# Fitting an antibody to the helical face of a PIN domain

A phenylalanine projects from one helix of the target, a PIN domain-containing protein from Gammaproteobacteria, and meets both chains of an antibody Fv. None of these antibodies has been made or assayed; structures and binding effects alike are computed.

Target sequence: MQQLLVSDANIVIDLEAGNLLELFFKLPYQFITPDILFEEELKAQHTHLLKLGLVLYTLNEESMIYAFELKQKNDPTSLNDLFCLSLARQERCSLLTGDRALRKVAGVEAVQTNGTIWILE

Starting antibody: VH: EVKLVESGGGLVQPGGSLKLSCAASGIDLDEYVMSWVRQTPEKRLEWVAYITSYNDETYYPDTVKGRFTISRDNAKNSLYLQMSSLRSEDTAMYYCARVLLSVKSLFVMDVWGAGTTVTVSS VL: DIQMTQSPSSLSASLGGKVTITCKASQDIFNVLAWYQHKPGKGPRLLIQYAGELQPDIPSRFTGSGSGRDYSFSISNLEPEDIAIYYCLQGLRGGTFGGGTQLEIK

Structure prediction before any mutation:
């Protein structure tokens, strides 16, 4: 099953507001996200995503260093976004994002991206 | 008030096994990354295991991988360290600790127990 | 693996004095560094995180600083209760402690 990395709490918020969360998690993908992003952005109000099938992954030491190094080069991009990019690189999976700035950084780092609208089509 | 209490330490022969326990109060353990850290007789501190929140993925350094197993029982709000094939270099004070996982702190332990002593001696 | 070199391994200082302990990482650790105090019969106590951020209820005479690979920790106005072993920790995944510094007060 192809892995797709959920990089943004807003994807979840928009899908929930549209009553699309269950359909999203029925798609033939494994949706993953960094445990750090979950703790920072999702745990307080979205723990139910784990029951729906969201899988938490942990960045290894090399991947954390890589994200911090990217932060030095790409100061406007948030560290949470760069943790997501780094995890996608670590797991060799596609990064699901609508953020043009993050897509540009991912392109420079040779990490594949897909938009949120793309996956719902 | 968050409190962690370790137990199960003792004297064991090389090659033997021992199971350590850590009882928690004031928090639900399944919500946190938890760890075991040991202090050797030479006063070095060494990380020996982590278990992630919710999905219970486990991580070990090469020095103990394959010999130690971290686990937790959410119903008892307890963390465990199963140790096997023990060696004299495993002699240490073993601490249970909560990992403060955030963008700012990453893997920094903010709450520790008082420890339980393991002695591996022939 | 990131190596942490802590120095000195021991030091002795007078009451009311100031001491400084250093930790050097084998590579940049991006200020993800903590300082611990450890006394016999107790678990380690977190004093400082993120290189310089003091934990609640820790006296301001404890300070941390540094960046990149080079970090330092100081205690001013030394008190008898400060007798302990002090450790740095890099908090990146797989964490590494420094070798520790035994503080004596004479």
């Amino acid at each position: 099953m192809q892995q797709l990395l959920v990089s943004d709490a807003n994807i979840v918020i928009d899908l929930e507001a549209g009553n699309l969360l269950e359909l999203f998690f029925k798609l033939p993908y494994q949706f993953i996200t960094p445990d750090i992003l979950f703790e920072e952005e999702l745990k307080a109000q979205h723990t139910h995503l784990l029951k729906l099938g969201l899988v938490l992954y942990t960045l290894n030491e090399e991947s954390m260093i890589y994200a911090f190094e990217l932060k030095q080069k790409n100061d406007p991009t948030s560290l949470n976004d760069l943790f997501c990019l780094s995890l996608a690189r670590q797991e060799r999976c596609s990064l699901l994002t609508g953020d043009r700035a993050l897509r540009k950084v991912a392109g420079v780092e040779a990490v594949q991206t897909n938009g949120t609208i793309w996956i719902l089509e | 008030e968050v409190k962690l209490v370790e137990s199960g330490g003792g004297l064991v022969q090389p090659g033997g096994s021992l199971k350590l326990s850590c009882a928690a109060s004031g928090i639900d353990l399944d919500e946190y990354v938890m760890s075991w850290v040991r202090q050797t007789p030479e006063k070095r501190l060494e990380w020996v295991a982590y278990i992630t929140s919710y999905n219970d993925e486990t991580y070990y350094p090469d020095t103990v991988k394959g010999r130690f197993t971290i686990s937790r029982d959410n119903a008892k709000n307890s963390l465990y360290l199963q140790m096997s094939s023990l060696r004299s270099e495993d002699t240490a004070m073993y601490y249970c600790a909560r990992v403060l996982l955030s963008v700012k702190s990453l893997f920094v332990m903010d709450v520790w127990g008082a420890g339980t002593t393991v002695t591996v001696s022939s | 693996d990131i190596q942490m070199t802590q120095s000195p391994s021991s030091l002795s200082a007078s009451l009311g004095g100031k001491v400084t302990i250093t930790c050097k990482a084998s590579q940049d650790i991006f200020n993800v560094l903590a300082w611990y105090q450890h006394k016999p019969g107790k678990g380690p106590r977190l004093l400082i995180q993120y290189a310089g951020e003091l934990q609640p209820d820790i006296p301001s005479r404890f300070t941390g600083s540094g960046s990149g690979r080079d970090y330092s920790f100081s205690i001013s106005n030394l008190e008898p209760e400060d007798i302990a072993i002090y450790y740095c920790l890099q908090g990146l995944r797989g964490g590494t402690f420094g070798g520790g510094t035994q503080l004596e007060i004479k």

Numbering is sequential along each chain. That phenylalanine, target Phe68, lies in a hydrophobic patch with Met64, Ile65 and Phe83. Nearby, the target presents an acidic stretch containing Asp35, Glu39 and Glu40.

Each round makes swaps in the parent, the best design so far. Swaps carry forward only when their variant becomes the new parent.

## The heavy-chain loops and flanking aromatics

Round 1. With heavy p.Asn55Val + p.Phe107Leu present, the predicted hold on the target stays about the same. In CDR-H2, heavy Asn55 gives up a hydrogen bond to the backbone of target Leu56, and in CDR-H3, leucine loses the ring's contact with target Met64. Heavy Val103 gains target Ile36, so the losses may be minor or offset.

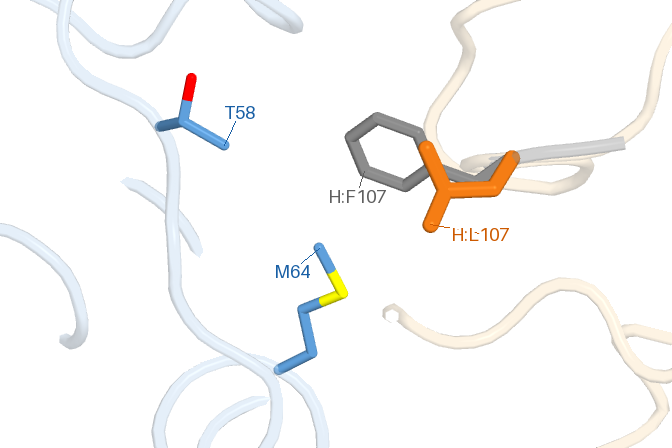
Heavy p.Phe107Leu, with the old side chain gray, the new one orange, and target Thr58 and Met64 blue. Each close-up shows one of several predicted models, with close polar atoms joined by dashes; the text counts only contacts that most of the models share.

Round 2. Heavy p.Glu31Val + p.Ser53Gly: no real change in predicted binding. Heavy Glu31 in CDR-H1 makes a backbone hydrogen bond to target Lys43, which valine only grazes. In CDR-H2, glycine drops a faint contact with target Leu56. Neither original side chain seems essential.

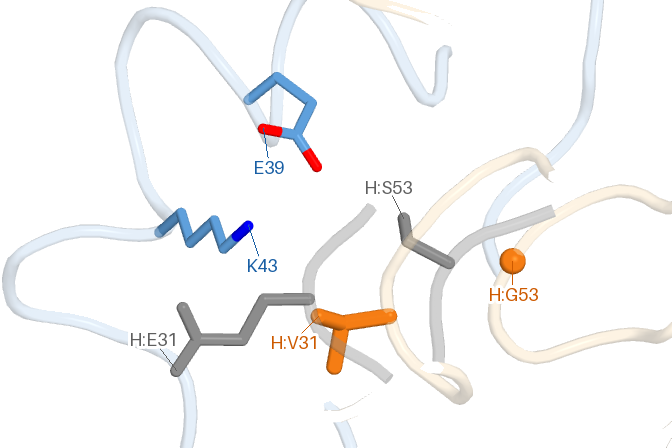
Heavy p.Glu31Val + p.Ser53Gly with target Glu39 and Lys43.

Round 3. As a result of heavy p.Tyr54Val + light p.Gln90Asn + light p.Leu92Tyr, much predicted affinity is lost. Heavy Tyr54 in CDR-H2 normally rests against target Phe38 and Leu50. Valine may be too short, or the new CDR-L3 tyrosine may crowd the hydrophobic patch, but the variant has no reliable pose to settle the question.

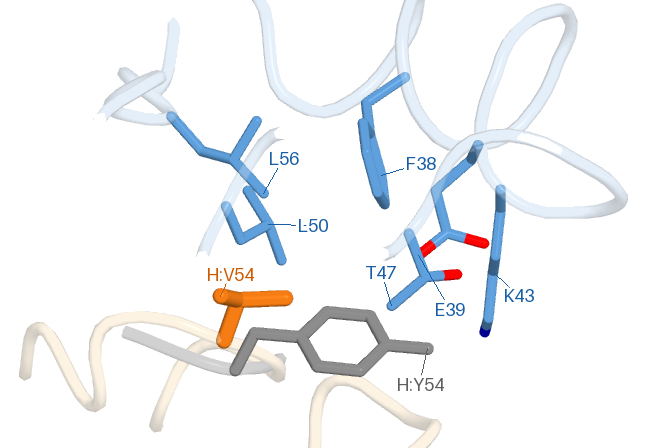
Heavy p.Tyr54Val laid onto the parent's pose, near target Phe38, Leu50 and Leu56.

Round 4. Against the parent, the heavy p.Tyr54Asp + light p.Phe30Arg variant loses heavily on predicted affinity. In the parent, light Phe30 of CDR-L1 covers target Ile65, Phe68, Glu69 and Gln72. The variant cannot be placed with confidence, plausibly because two rings on largely nonpolar surfaces become charges that are costly to bury.

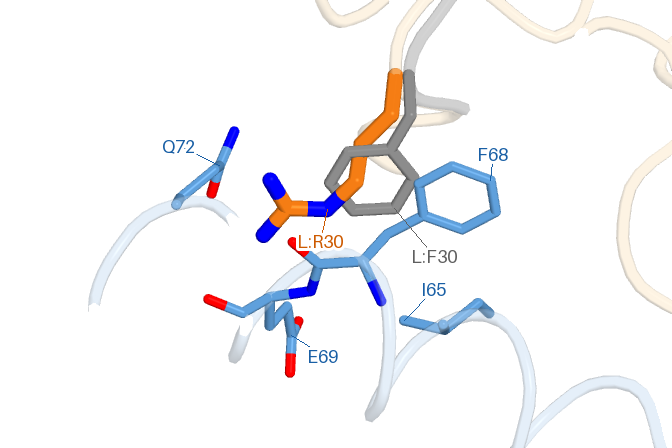
Light p.Phe30Arg laid onto the parent's pose, near target Ile65, Phe68, Glu69 and Gln72.

## Around the acidic stretch

Round 5. The modelled interface for heavy p.Val33Tyr + p.Asn55Thr is far better than the parent's. Heavy Val33 in CDR-H1 makes no lasting contact, whereas tyrosine is long enough to lie against target Asp35 and hydrogen-bond to it. Heavy Thr55 loses the bond to target Leu56, so tyrosine seems the likelier contributor. This variant becomes the parent.

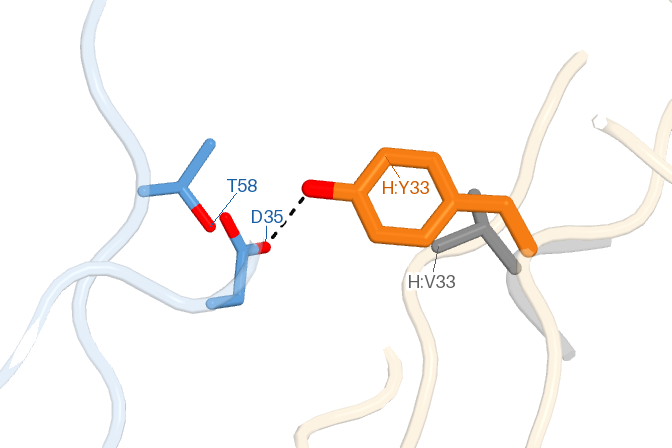
Heavy p.Val33Tyr with target Asp35 and Thr58.

Round 6. In mutant heavy p.Tyr59Phe + p.Ser102Trp + p.Leu106Phe, predicted binding is diminished. The CDR-H2 swap removes a faint contact with target Thr58. In CDR-H3, heavy Phe106 adds target Ile36, but heavy Trp102 only skims target Glu40, and heavy Leu101 and Val103 both shed contacts. The extra bulk may unseat the loop.

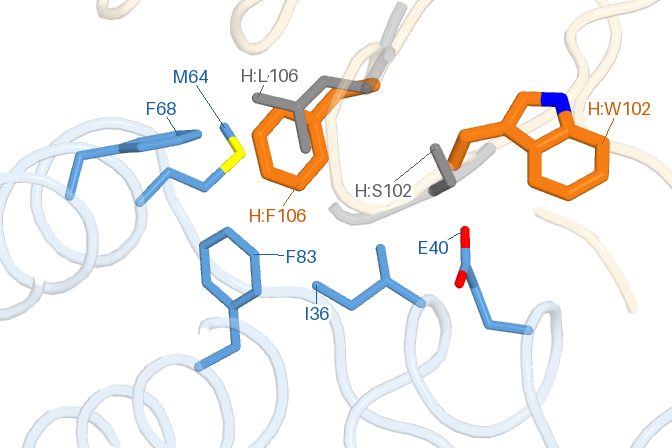
Heavy p.Ser102Trp + p.Leu106Phe with target Ile36, Glu40, Met64, Phe68 and Phe83.

Round 7. With heavy p.Ser102Arg + heavy p.Val103Ile + light p.Tyr50Arg in place, the antibody's grip is expected to stay much the same. Isoleucine keeps valine's contacts with target Ile36, Glu40, Leu79, Asn80 and Phe83. Heavy Arg102 forms no salt bridge with nearby target Glu40, and the CDR-L2 arginine finds no steady partner.

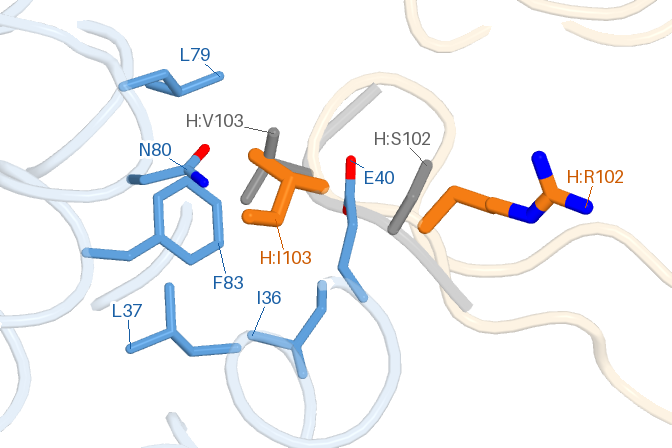
Heavy p.Ser102Arg + p.Val103Ile with target Ile36, Glu40, Leu79, Asn80 and Phe83.

## CDR-L1 and the edge of CDR-H2

Round 8. Heavy p.Thr52Leu + light p.Phe30Ile: a far worse predicted binder. No dependable pose emerges. Isoleucine may fit poorly where the flat ring meets target Phe68, or leucine may crowd CDR-H2 near target Thr58; the effects cannot be separated.

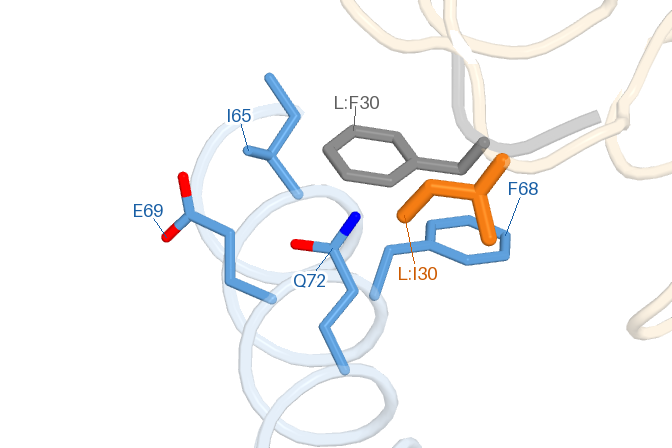
Light p.Phe30Ile laid onto the parent's pose, near target Ile65, Phe68, Glu69 and Gln72.

Round 9. Following heavy p.Glu57Lys + light p.Phe30Leu, computed affinity falls. Heavy position 57 in CDR-H2 only brushes target Thr58 with either charge. Light Leu30 keeps target Phe68 and Glu69 but loses Ile65 and Gln72. New CDR-L3 contacts apparently fail to make up for the ring's broader coverage.

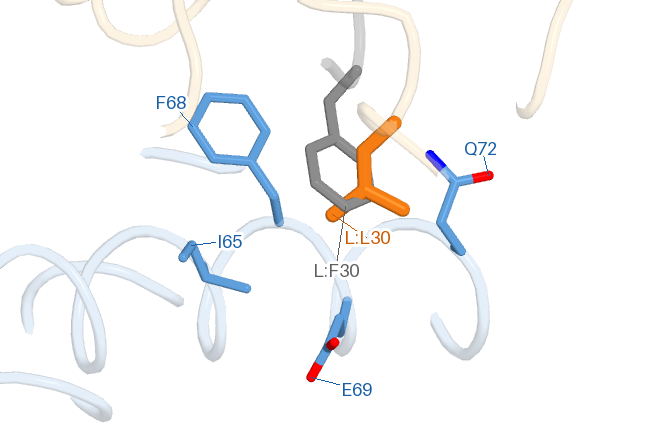
Light p.Phe30Leu with target Ile65, Phe68, Glu69 and Gln72.

## CDR-H1 and the periphery

Round 10. Compared with the parent, heavy p.Tyr33Leu loses on predicted affinity. Both the packing and the hydrogen bond with target Asp35 disappear. This single swap isolates the tyrosine's value: leucine is shorter and has no hydroxyl to offer an acid.

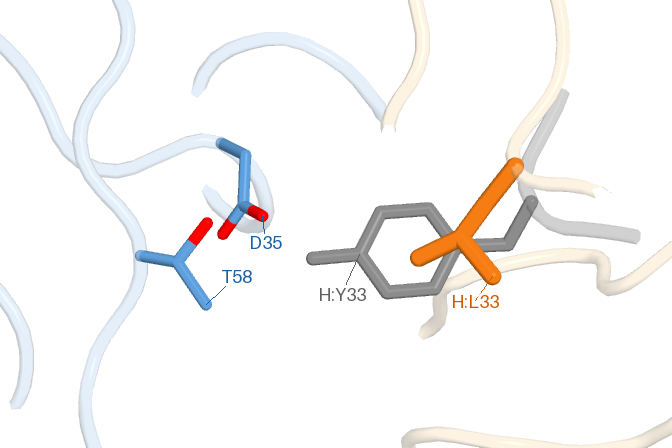
Heavy p.Tyr33Leu with target Asp35 and Thr58.

Round 11. The computed interface for heavy p.Tyr33Met + heavy p.Leu101Phe + light p.Gly91Arg is worse than the parent's. Both heavy positions lose target Asp35, although heavy Phe101 retains target Ile36 and Glu39. The CDR-L3 arginine makes no stable contact. Leaving the aspartate unpartnered is again a plausible cause.

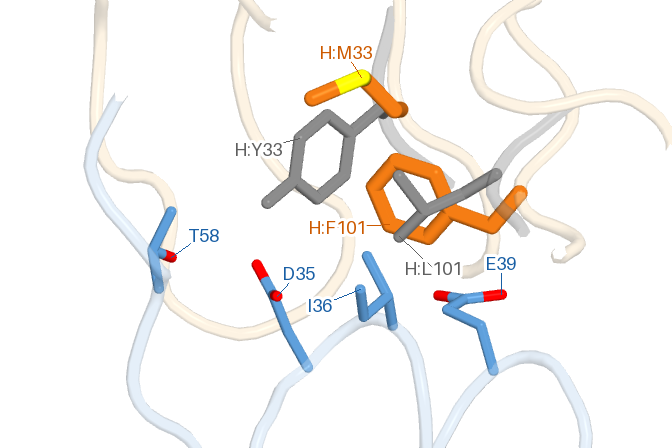
Heavy p.Tyr33Met + p.Leu101Phe with target Asp35, Ile36 and Glu39.

Round 12. In mutant heavy p.Asp30Glu + light p.Gly91Thr, predicted binding is enhanced. Neither position engages the target before or after. However, light Leu92 gains packing against target Ile65, and light Gly94 a backbone hydrogen bond to target Glu61, while heavy Glu31 and Ser102 lose some packing. CDR-L3 may be settling differently. Both swaps join the parent.

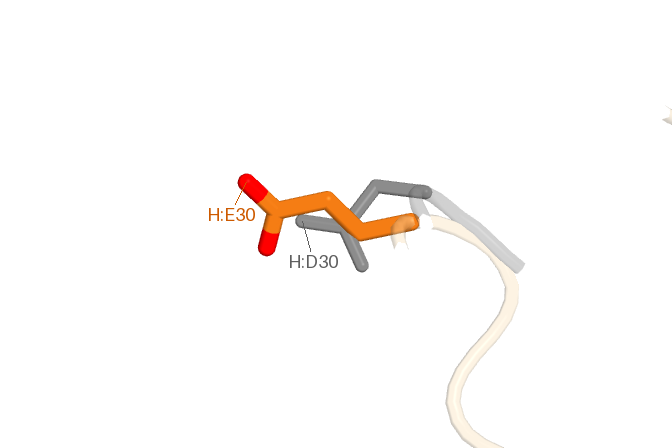
Heavy p.Asp30Glu, with no target residue close enough to draw.

Round 13. Provided light p.Glu53Thr is present, the hold on the target is predicted to tighten. This CDR-L2 position has no steady contact in either form. Elsewhere, heavy Leu101 gains a backbone hydrogen bond to target Glu39, and heavy Ser102 regains target Glu40. Removing a negative charge may ease repulsion from the acidic site, though no local contact explains the gain. The swap is kept.

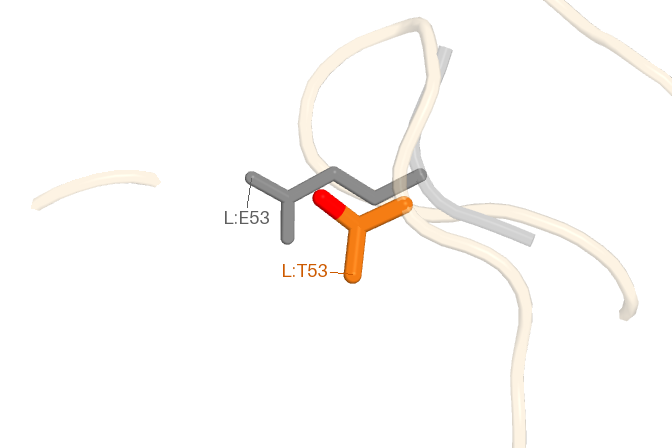
Light p.Glu53Thr, with no target residue near enough to show.

## CDR-H3, CDR-L3 and the hydrophobic patch

Round 14. Heavy p.Ser102Gly + p.Leu106Pro: a worse binder, as modelled. Heavy Leu106 spans target Met64, Phe68 and Phe83, while proline reaches only the methionine. Glycine scarcely meets target Glu40, and the backbone bond to target Glu39 goes. Both swaps alter backbone flexibility and may distort CDR-H3.

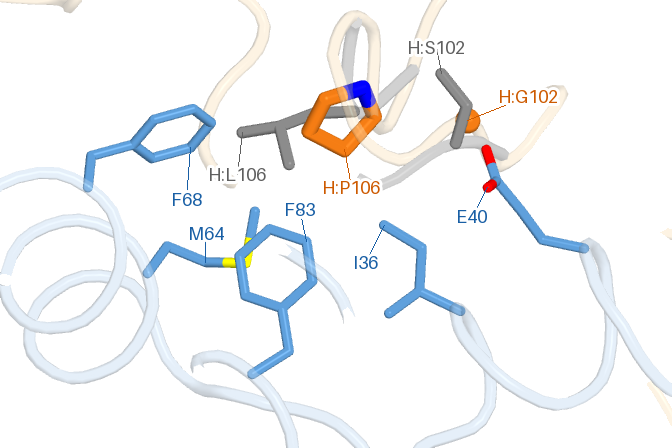
Heavy p.Ser102Gly + p.Leu106Pro with target Glu40, Met64, Phe68 and Phe83.

Round 15. As a result of heavy p.Glu57Lys + p.Phe107Arg + p.Val108Arg, predicted affinity is gained. As before, heavy positions 57 and 107 merely graze target Thr58 and Met64 respectively, and heavy 108 has no steady partner. No new residue forms a salt bridge with the target, so longer-range attraction to its acidic site is a possible explanation. The lysine also appears in round 9's weaker variant and cannot be credited alone. All three swaps enter the parent.

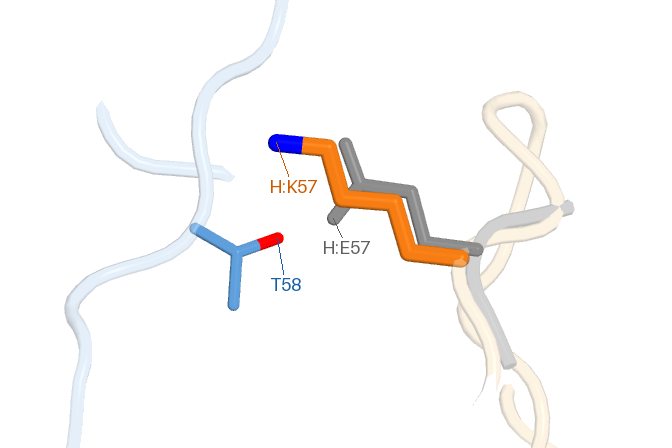
Heavy p.Glu57Lys with target Thr58.

Round 16. Against the parent, light p.Phe30Leu + p.Leu92Phe + p.Gly94His loses badly on predicted affinity. In CDR-L3, phenylalanine keeps target Ile65 and Phe68, and histidine hydrogen-bonds to target Glu61. Yet light Leu30 loses target Gln72, light Val32 loses target Phe68, and light Arg93 loses target Ile65. Redistributing bulk seems to spoil the fit along this helix.

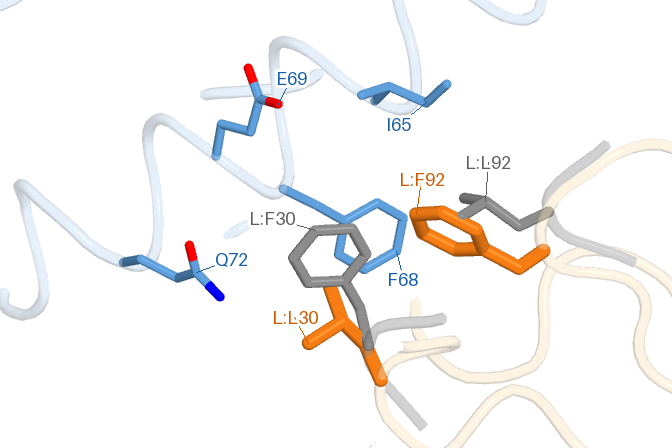
Light p.Phe30Leu + p.Leu92Phe with target Ile65, Phe68, Glu69 and Gln72.

Round 17. The predicted interface for heavy p.Thr55Ile + p.Leu106Gly is far worse than the parent's. Isoleucine sits more closely against target Leu56, but glycine abandons target Met64, Phe68 and Phe83. The resulting hydrophobic gap probably outweighs the added contact.

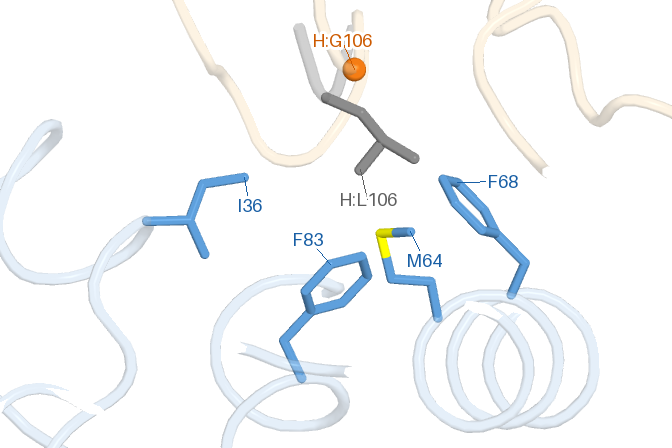
Heavy p.Leu106Gly with target Ile36, Met64, Phe68 and Phe83.

## The whole interface

The best design comes from round 15. Its interface is confidently modelled, and it is predicted to bind far better than the start. It carries heavy p.Asp30Glu + p.Val33Tyr + p.Asn55Thr + p.Glu57Lys + p.Phe107Arg + p.Val108Arg and light p.Glu53Thr + p.Gly91Thr.

Final antibody: VH: EVKLVESGGGLVQPGGSLKLSCAASGIDLEEYYMSWVRQTPEKRLEWVAYITSYTDKTYYPDTVKGRFTISRDNAKNSLYLQMSSLRSEDTAMYYCARVLLSVKSLRRMDVWGAGTTVTVSS VL: DIQMTQSPSSLSASLGGKVTITCKASQDIFNVLAWYQHKPGKGPRLLIQYAGTLQPDIPSRFTGSGSGRDYSFSISNLEPEDIAIYYCLQTLRGGTFGGGTQLEIK

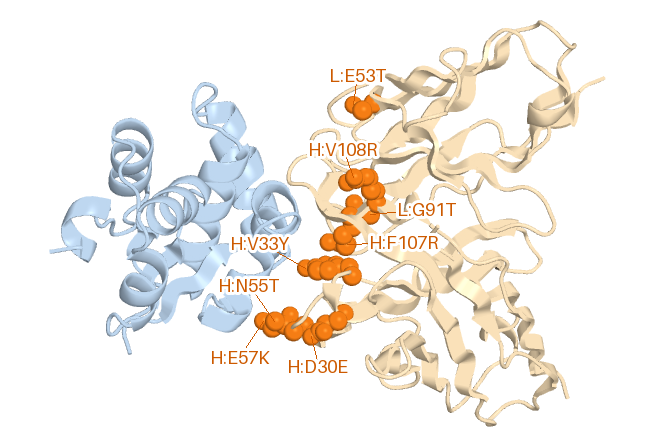
The final complex, with the target pale blue, the antibody pale orange, and side chains that differ from the start as orange spheres.

At the acidic stretch, the predictions favor tyrosine at heavy 33 to reach and hydrogen-bond with target Asp35. Aliphatic residues at heavy 101 and 103 pack around target Ile36 while making backbone bonds to target Glu39 and Glu40; either valine or isoleucine appears to suit heavy 103.

On the nonpolar surfaces, they favor leucine at heavy 106, phenylalanine at light 30 against target Phe68, and tyrosine at heavy 54 against target Phe38 and Leu50, although this evidence comes from combined swaps. At the periphery, they lean toward less negative or more positive charge, though an added arginine does not always help.

They disfavor replacing those aromatic rings with aliphatic or charged side chains, shrinking heavy Leu106, and crowding CDR-H3 with larger rings.